# A minibinder for an archaeal nascent polypeptide-associated complex protein

Our target is the nascent polypeptide-associated complex protein from a Desulfurococcaceae archaeon.

Target sequence: MLPVNLRELKRMLKRYGVEVEELQGVKGVTISAEDFDIVIRDPQVAILNLGQQKVVQIVCSSLERVRKEPREAPKPTVAEEDVEFVVEQTGASREEAIRAIAEVGGDVARAIMILQERRPSG

Starting binder: GKKRRVSIDSVTIVGGKIYEFRYSSVVPADADEETVDRAIEMMVIASLLMSVLIAREVLKERQ

In silico complex, binder last:
Amino acid sequence: MLPVNLRELKRMLKRYGVEVEELQGVKGVTISAEDFDIVIRDPQVAILNLGQQKVVQIVCSSLERVRKEPREAPKPTVAEEDVEFVVEQTGASREEAIRAIAEVGGDVARAIMILQERRPSG
Amino acid sequence: GKKRRVSIDSVTIVGGKIYEFRYSSVVPADADEETVDRAIEMMVIASLLMSVLIAREVLKERQ
């Protein structure tokens, strides 16, 4: 006999050793994977406990897949030692050195090469 | 007469794997809110049952 509502379903599952916990107040879910994120707004989330296995079940009207970028330009980490080294090697301003290092994801050697291409030797 | 489709998406996470399903139900095009809500509830019930079936298959593979 199929359950006629969620309350009956949960009672049936409990008899079969499955505990269902509906999470309250969830504003969103982000599933982080190596190459992508899945972003779900206004989800309905349940945790199913089968003893040796836990299951996360999410129901939604829509979801969004977002590909991860290897590096984010808005928040690069640039070490002061690297900035000083690039300035010394290229003659660029500190601001130019910071931008160049950030553009290449912290690769100082590549930052120097880029700046040398932009600035004629002399 | 006329009909329309109501759908939900579900995501089940078990054993480090992600399983995505889409459930659809056909209702009268002029269905009221309660009829649509009931169809959605039945689809949620189906999705929970599917999640249990997947979890049991994962447990069998670990044995």
């Amino acid at each position: 006999m199929l359950p006629v509502n969620l309350r009956e379903l949960k009672r049936m599952l409990k008899r079969y050793g499955v505990e269902v916990e509906e999470l309250q107040g969830v504003k969103g879910v982000t599933i982080s994977a190596e190459d992508f994120d899945i972003v779900i707004r206004d989800p309905q989330v349940a945790i199913l406990n089968l003893g040796q296995q836990k299951v996360v079940q999410i129901v939604c009207s829509s979801l969004e897949r977002v590909r991860k970028e290897p590096r984010e330009a808005p928040k690069p980490t640039v070490a002061e030692e690297d900035v000083e080294f690039v300035v010394e090697q290229t003659g660029a301003s500190r601001e130019e050195a910071i931008r160049a290092i950030a553009e290449v994801g912290g690769d100082v050697a590549r930052a120097i090469m880029i700046l040398q291409e932009r600035r004629p030797s002399g | 007469g006329k009909k329309r489709r109501v759908s939900i998406d579900s995501v089940t996470i078990v054993g480090g794997k992600i399983y995505e399903f889409r459930y659809s139900s056909v209702v009268p095009a002029d269905a009221d809110e309660e009829t649509v809500d009931r169809a959605i509830e039945m689809m949620v019930i189906a999705s929970l049952l599917m999640s249990v079936l997947i979890a049991r298959e994962v447990l069998k593979e670990r044995q």

Every structure here is a computed model, and every binding outcome is a prediction drawn from those models rather than a measurement.

## The binder's first strand

We begin with V to N at position 11 and R to Q at position 56. It would seem that these mutations leave predicted affinity far lower. Binder V11 pairs its backbone with target I58 and rests its side chain against that same residue. Asparagine keeps the pairing but loses the packing, and a polar amide probably suits this greasy spot poorly. Position 56, on the binder's helix, only grazes the target either way. So we suspect position 11, without having isolated it, and keep the starting design.

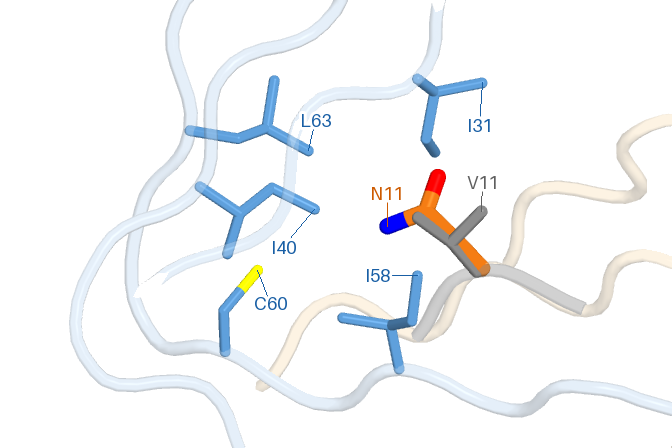
V to N at position 11, with the old side chain gray, the new one orange, and target residues including I31, I40 and I58 blue. The close-ups each come from a single predicted structure, whose polar contacts are dashed; the discussion ignores those that don't recur across predictions.

Next come I to L at position 13 and R to L at position 38. For this variant, the computed strength of binding persists. Leucine does what binder I13 does, nestling against target I31 and V56 while bonding to the V56 backbone. On the helix, binder R38's hydrogen bond to the backbone of target V4 disappears with no evident net cost. We carry neither mutation forward.

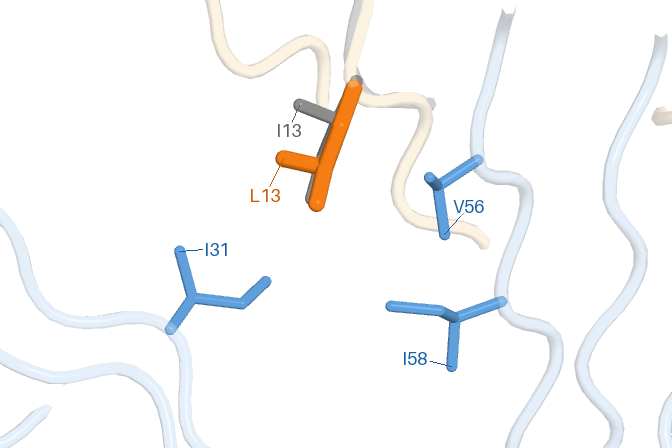
I to L at position 13, beside target I31, V56 and I58.

Now I to Q at position 13, with E to Y at position 20 — predicted call: far worse. Glutamine holds the backbone bond but gives up the hydrophobic contacts with target I31 and V56. On the binder's second strand, tyrosine trades a salt bridge with target R65 for contact with target L63. Either loss could matter, and we drop both mutations.

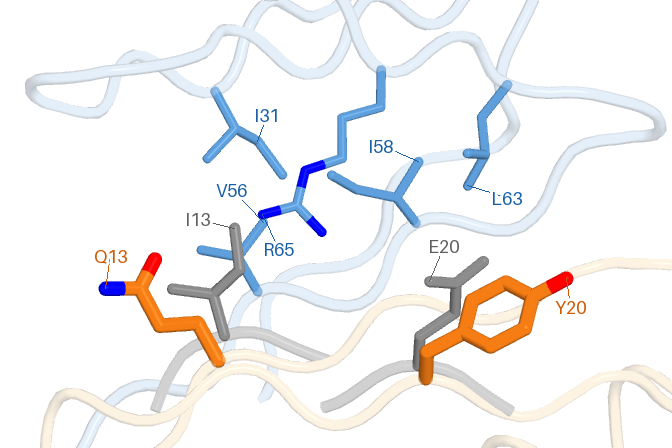
I to Q at position 13 and E to Y at position 20, with target I31, V56, L63 and R65.

If T to Y at position 12 is engineered into this binder, the target is expected to find it a looser partner. The threonine only brushes the target's strand, whereas the ring lies against target V55 and Q57. Meanwhile, binder V52 loses touch with target V18. Perhaps the bulky ring disturbs how the helix sits. We keep the threonine.

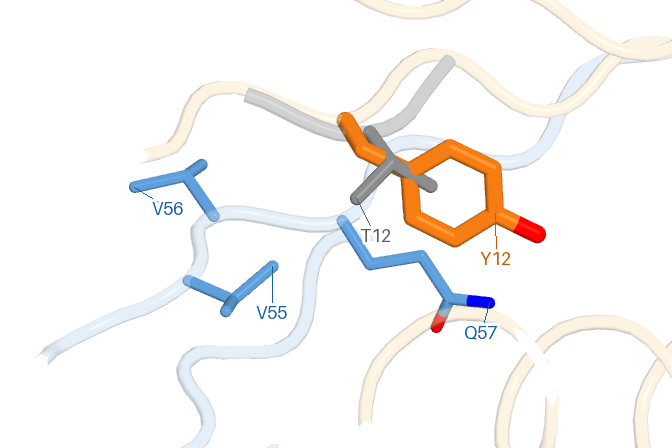
T to Y at position 12, across from target V55, V56 and Q57.

## The helix and the neighboring strand

Take V to K at position 44 together with S to A at position 47. It would seem that the pair leaves modeled affinity higher. Lysine retains valine's contact with target L6, reaches target V59 and hydrogen-bonds to target Q44. That is plausible chemistry for a long hydrocarbon stem with a charged tip. Binder A47 has no hydroxyl but bonds to target Q57 through its backbone, and binder S51 gains a bond to Q57 too. We cannot divide the credit, and both mutations enter the running best.

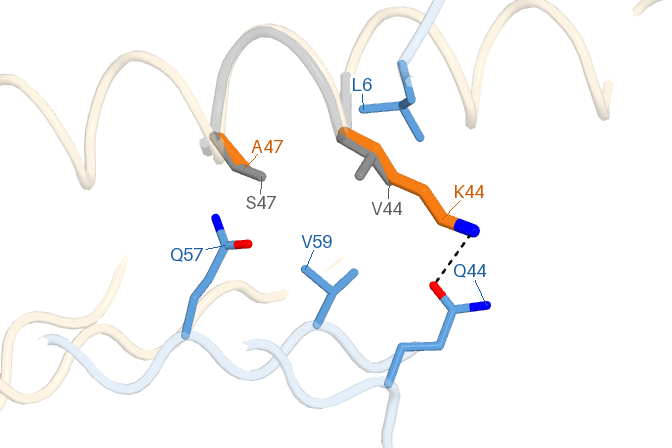
V to K at position 44 and S to A at position 47, with target L6, Q44, Q57 and V59.

On that background, we try I to A at position 13 and E to D at position 41. For this variant, the predicted strength of binding shrinks. Alanine keeps the strand pairing but no longer packs against target I31 and V56. Aspartate, one carbon shorter than binder E41, loses the contacts with target N5 and L6, including a hydrogen bond to the L6 backbone. Lost reach at either site may be responsible, and neither mutation stays.

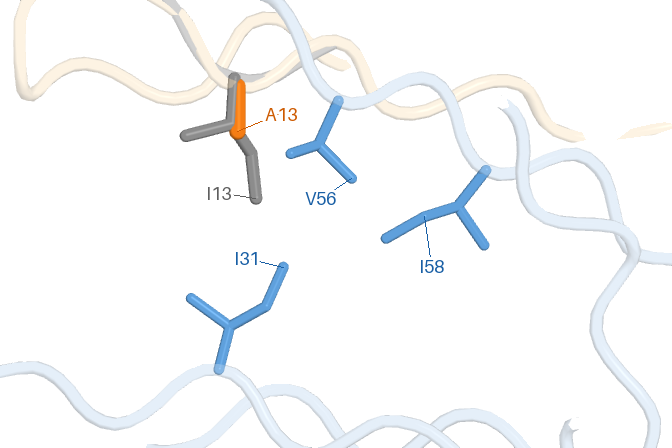
I to A at position 13, facing target I31, V56 and I58.

V to I at position 11 — computed call: no real difference. The larger side chain keeps target I58 and adds target I31 and L63. Those extra contacts bring no clear benefit, which suggests that valine already supplies enough hydrophobic surface. The running best keeps V11.

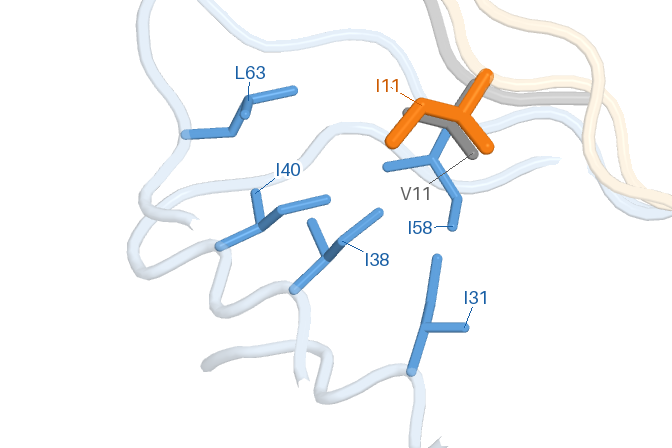
V to I at position 11, among target I31, I38, I40, I58 and L63.

If A to G at position 55 goes into the binder, the target is predicted to find it a tighter partner. Notice that the direct contact fades: alanine leans on target L50, while glycine hardly meets it. Elsewhere, binder S51 now packs against target Q57, and binder L59 against target Q52. Glycine usually costs a helix some stability, but removing the methyl may let this one settle differently. The contacts do not fully explain the gain. G55 joins K44 and A47 in the running best.

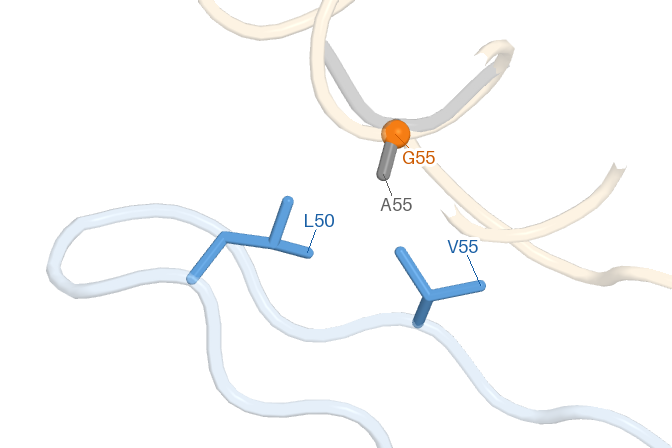
A to G at position 55 near target L50 and V55, with the old binder overlaid on the new pose.

Next door, we make I to K at position 54. This would seem to leave predicted affinity where it was. Neither side chain makes lasting contact with the target, which may be why a charge is tolerated. Binder V58 and L59 pick up contacts with target Q53 and L50, respectively, to no clear effect. We keep I54.

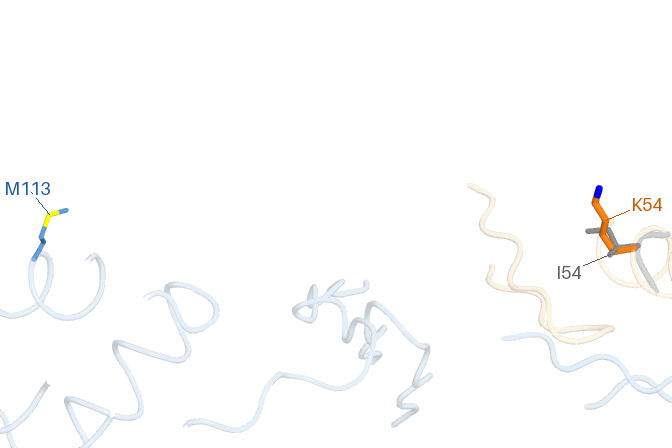
I to K at position 54, shown with target M113.

Back on the strand, for the variant with V to S at position 11, modeled binding strength shrinks. The backbone bond to target I58 survives, but the side-chain packing is gone. Here we have a lone mutation, so it supports our suspicion about asparagine: this site appears to need a nonpolar side chain as well as strand pairing. Valine stays.

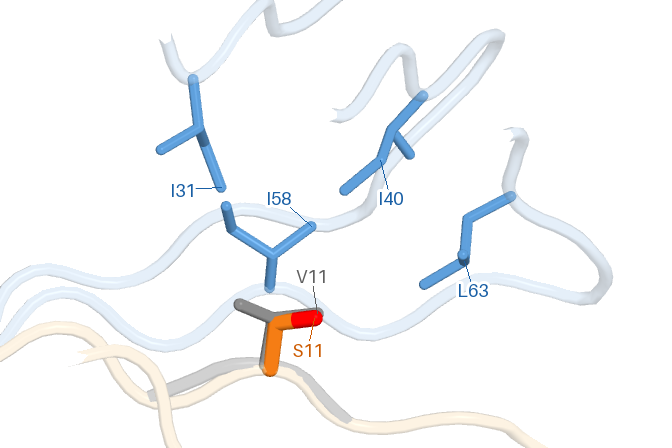
V to S at position 11, near target I31, I40, I58 and L63.

## Where the helix meets the target's glutamines

K to R at position 44, with V to N at position 58 — predicted call: about the same. Arginine preserves the contact with target L6 and the bond to target Q44, though it lets go of target V59. One long, positive side chain can apparently stand in for another. Binder position 58 merely skims target Q53 in both forms. The running best is unchanged.

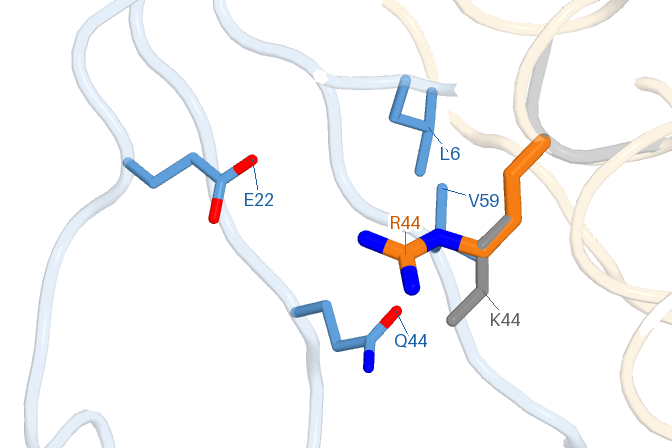
K to R at position 44, with target L6, E22, Q44 and V59.

If we introduce A to H at position 47 and R to N at position 62, the target is expected to find this a far looser partner. Histidine keeps the backbone bond to target Q57 and presses against that residue, while binder S51 loses its own packing there. Asparagine gives up binder R62's hydrogen bonds to target Q53 and the backbone of target Q52. Crowding or lost bonds could explain the result, and this step alone cannot separate them. We discard the pair.

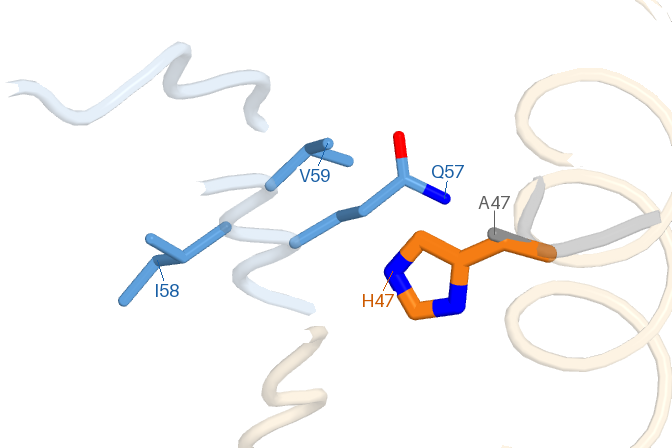
A to H at position 47, beside target Q57, I58 and V59.

Now consider Y to F at position 19 and L to A at position 59. It would seem that they leave computed affinity about where it was. Binder position 19, on the second strand, has no stable target contact with either ring. Alanine sheds binder L59's packing against target Q52 and Q53, so covering that polar loop seems to contribute little. Neither mutation is adopted.

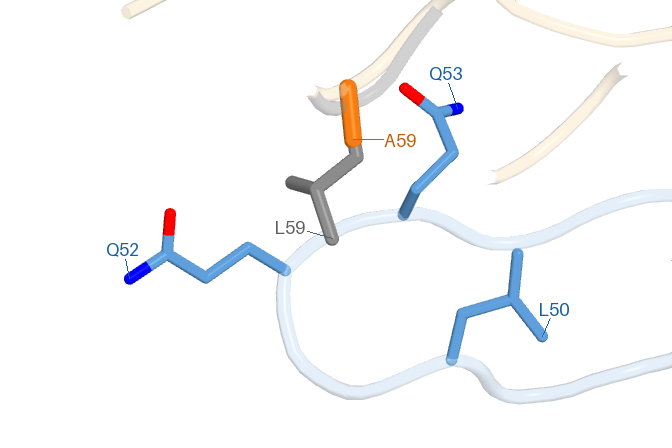
L to A at position 59, near target L50, Q52 and Q53.

## The strands and the ends of the helix

For the variant with D to I at position 9 and I to A at position 45, predicted binding strength holds. Binder position 9 keeps its backbone bond to target C60 and its packing on target C60 and L63, and adds target S62. Alanine at 45 largely withdraws from target N5, L6 and L9. Both effects might be small, or they might cancel. We stay with the running best.

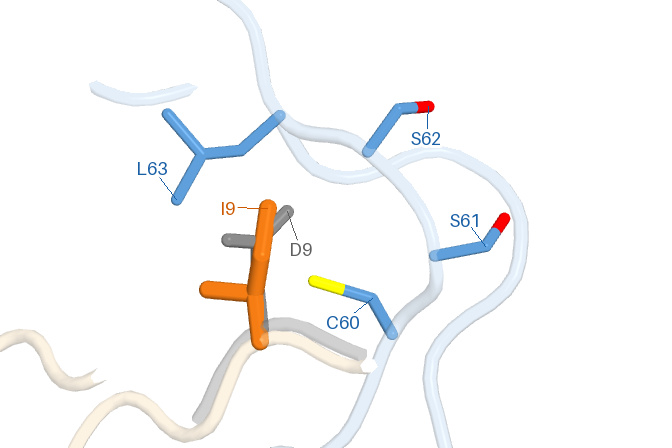
D to I at position 9, alongside target C60, S61, S62 and L63.

E to S at position 41 — modeled call: no appreciable difference. Serine loses glutamate's contacts with target N5 and L6, including the bond to the backbone, so these look dispensable. That points toward alanine 13 as the likelier problem in the earlier step with aspartate 41, although serine and aspartate need not behave alike. E41 remains.

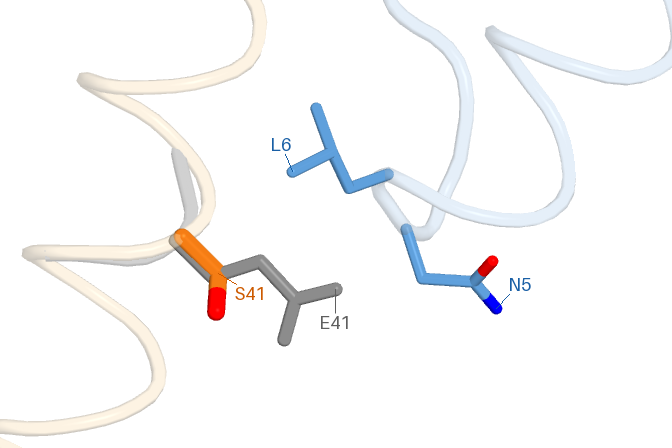
E to S at position 41, with target N5 and L6.

If V to L at position 11 is built in, the target is predicted to find an essentially unchanged partner. Leucine still pairs with the backbone of target I58, but its side chain shifts to target I38, I40 and L63. This hydrophobic patch seems flexible about shape, accepting valine, isoleucine and leucine alike. We retain valine.

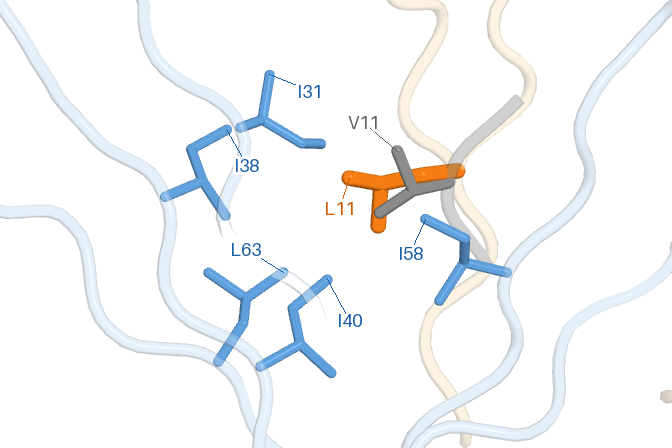
V to L at position 11, among target I31, I38, I40, I58 and L63.

It would seem that K to E at position 17 leaves expected affinity where it was. This second-strand position has no persistent target contact with either charge. Binder V11's packing on target I58 and binder R62's bond to target Q52 also drop out, a caution against reading too much into any one modeled contact. We keep K17.

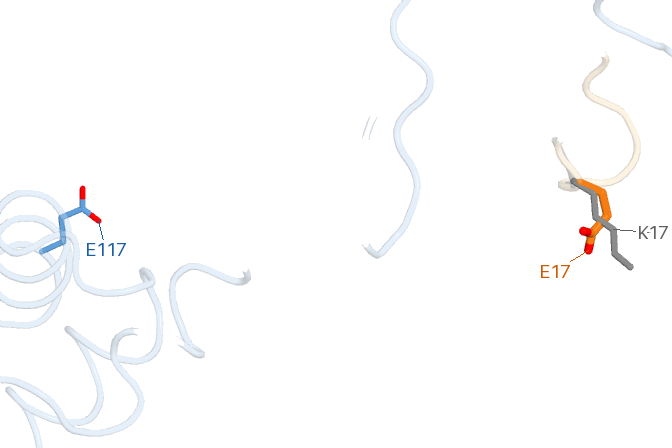
K to E at position 17, shown with target E117.

For the variant with R to N at position 62 alone, the computed strength of binding persists. The hydrogen bonds to target Q52 and Q53 vanish, leaving only a glancing touch on Q53. We can therefore infer that histidine 47, alone or in combination, drives the large drop we saw for that pair. The running best keeps R62.

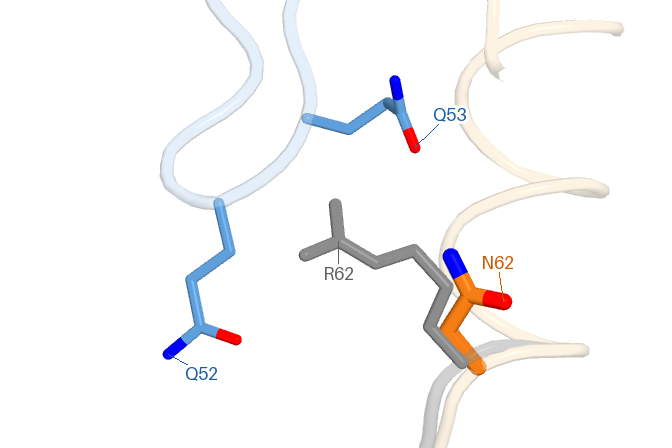
R to N at position 62, beside target Q52 and Q53.

## The interface as a whole

The best design overall carries V to K at position 44, S to A at position 47 and A to G at position 55. It is predicted to bind better than the start, and its interface is modeled with confidence.

Final binder: GKKRRVSIDSVTIVGGKIYEFRYSSVVPADADEETVDRAIEMMKIAALLMSVLIGREVLKERQ

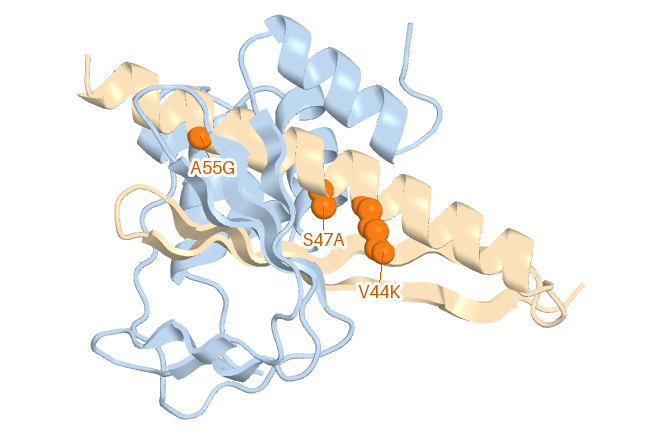
The final complex, with the target pale blue, the binder pale orange, and side chains that differ from the start as orange spheres.

So what does this target want? The predictions favor a strand whose backbone pairs through binder positions 9, 11 and 13 with target C60, I58 and V56. They favor branched hydrophobic side chains along it: V, I or L at 11, and probably I or L at 13.

On the helix, where binder L48, L49 and V52 provide hydrophobic contacts we have not tested, they favor a long, positive residue at 44 reaching target Q44, combined with a small alanine at 47, and glycine at 55. The side-chain contacts at binder positions 41 and 62, and probably 38 and 59, appear individually expendable.

The predictions steer us away from polar side chains at 11 and a bulky tyrosine at 12. Judging from paired mutations, they also disfavor polar or very small residues at 13, and a ring such as histidine at 47, close against target Q57.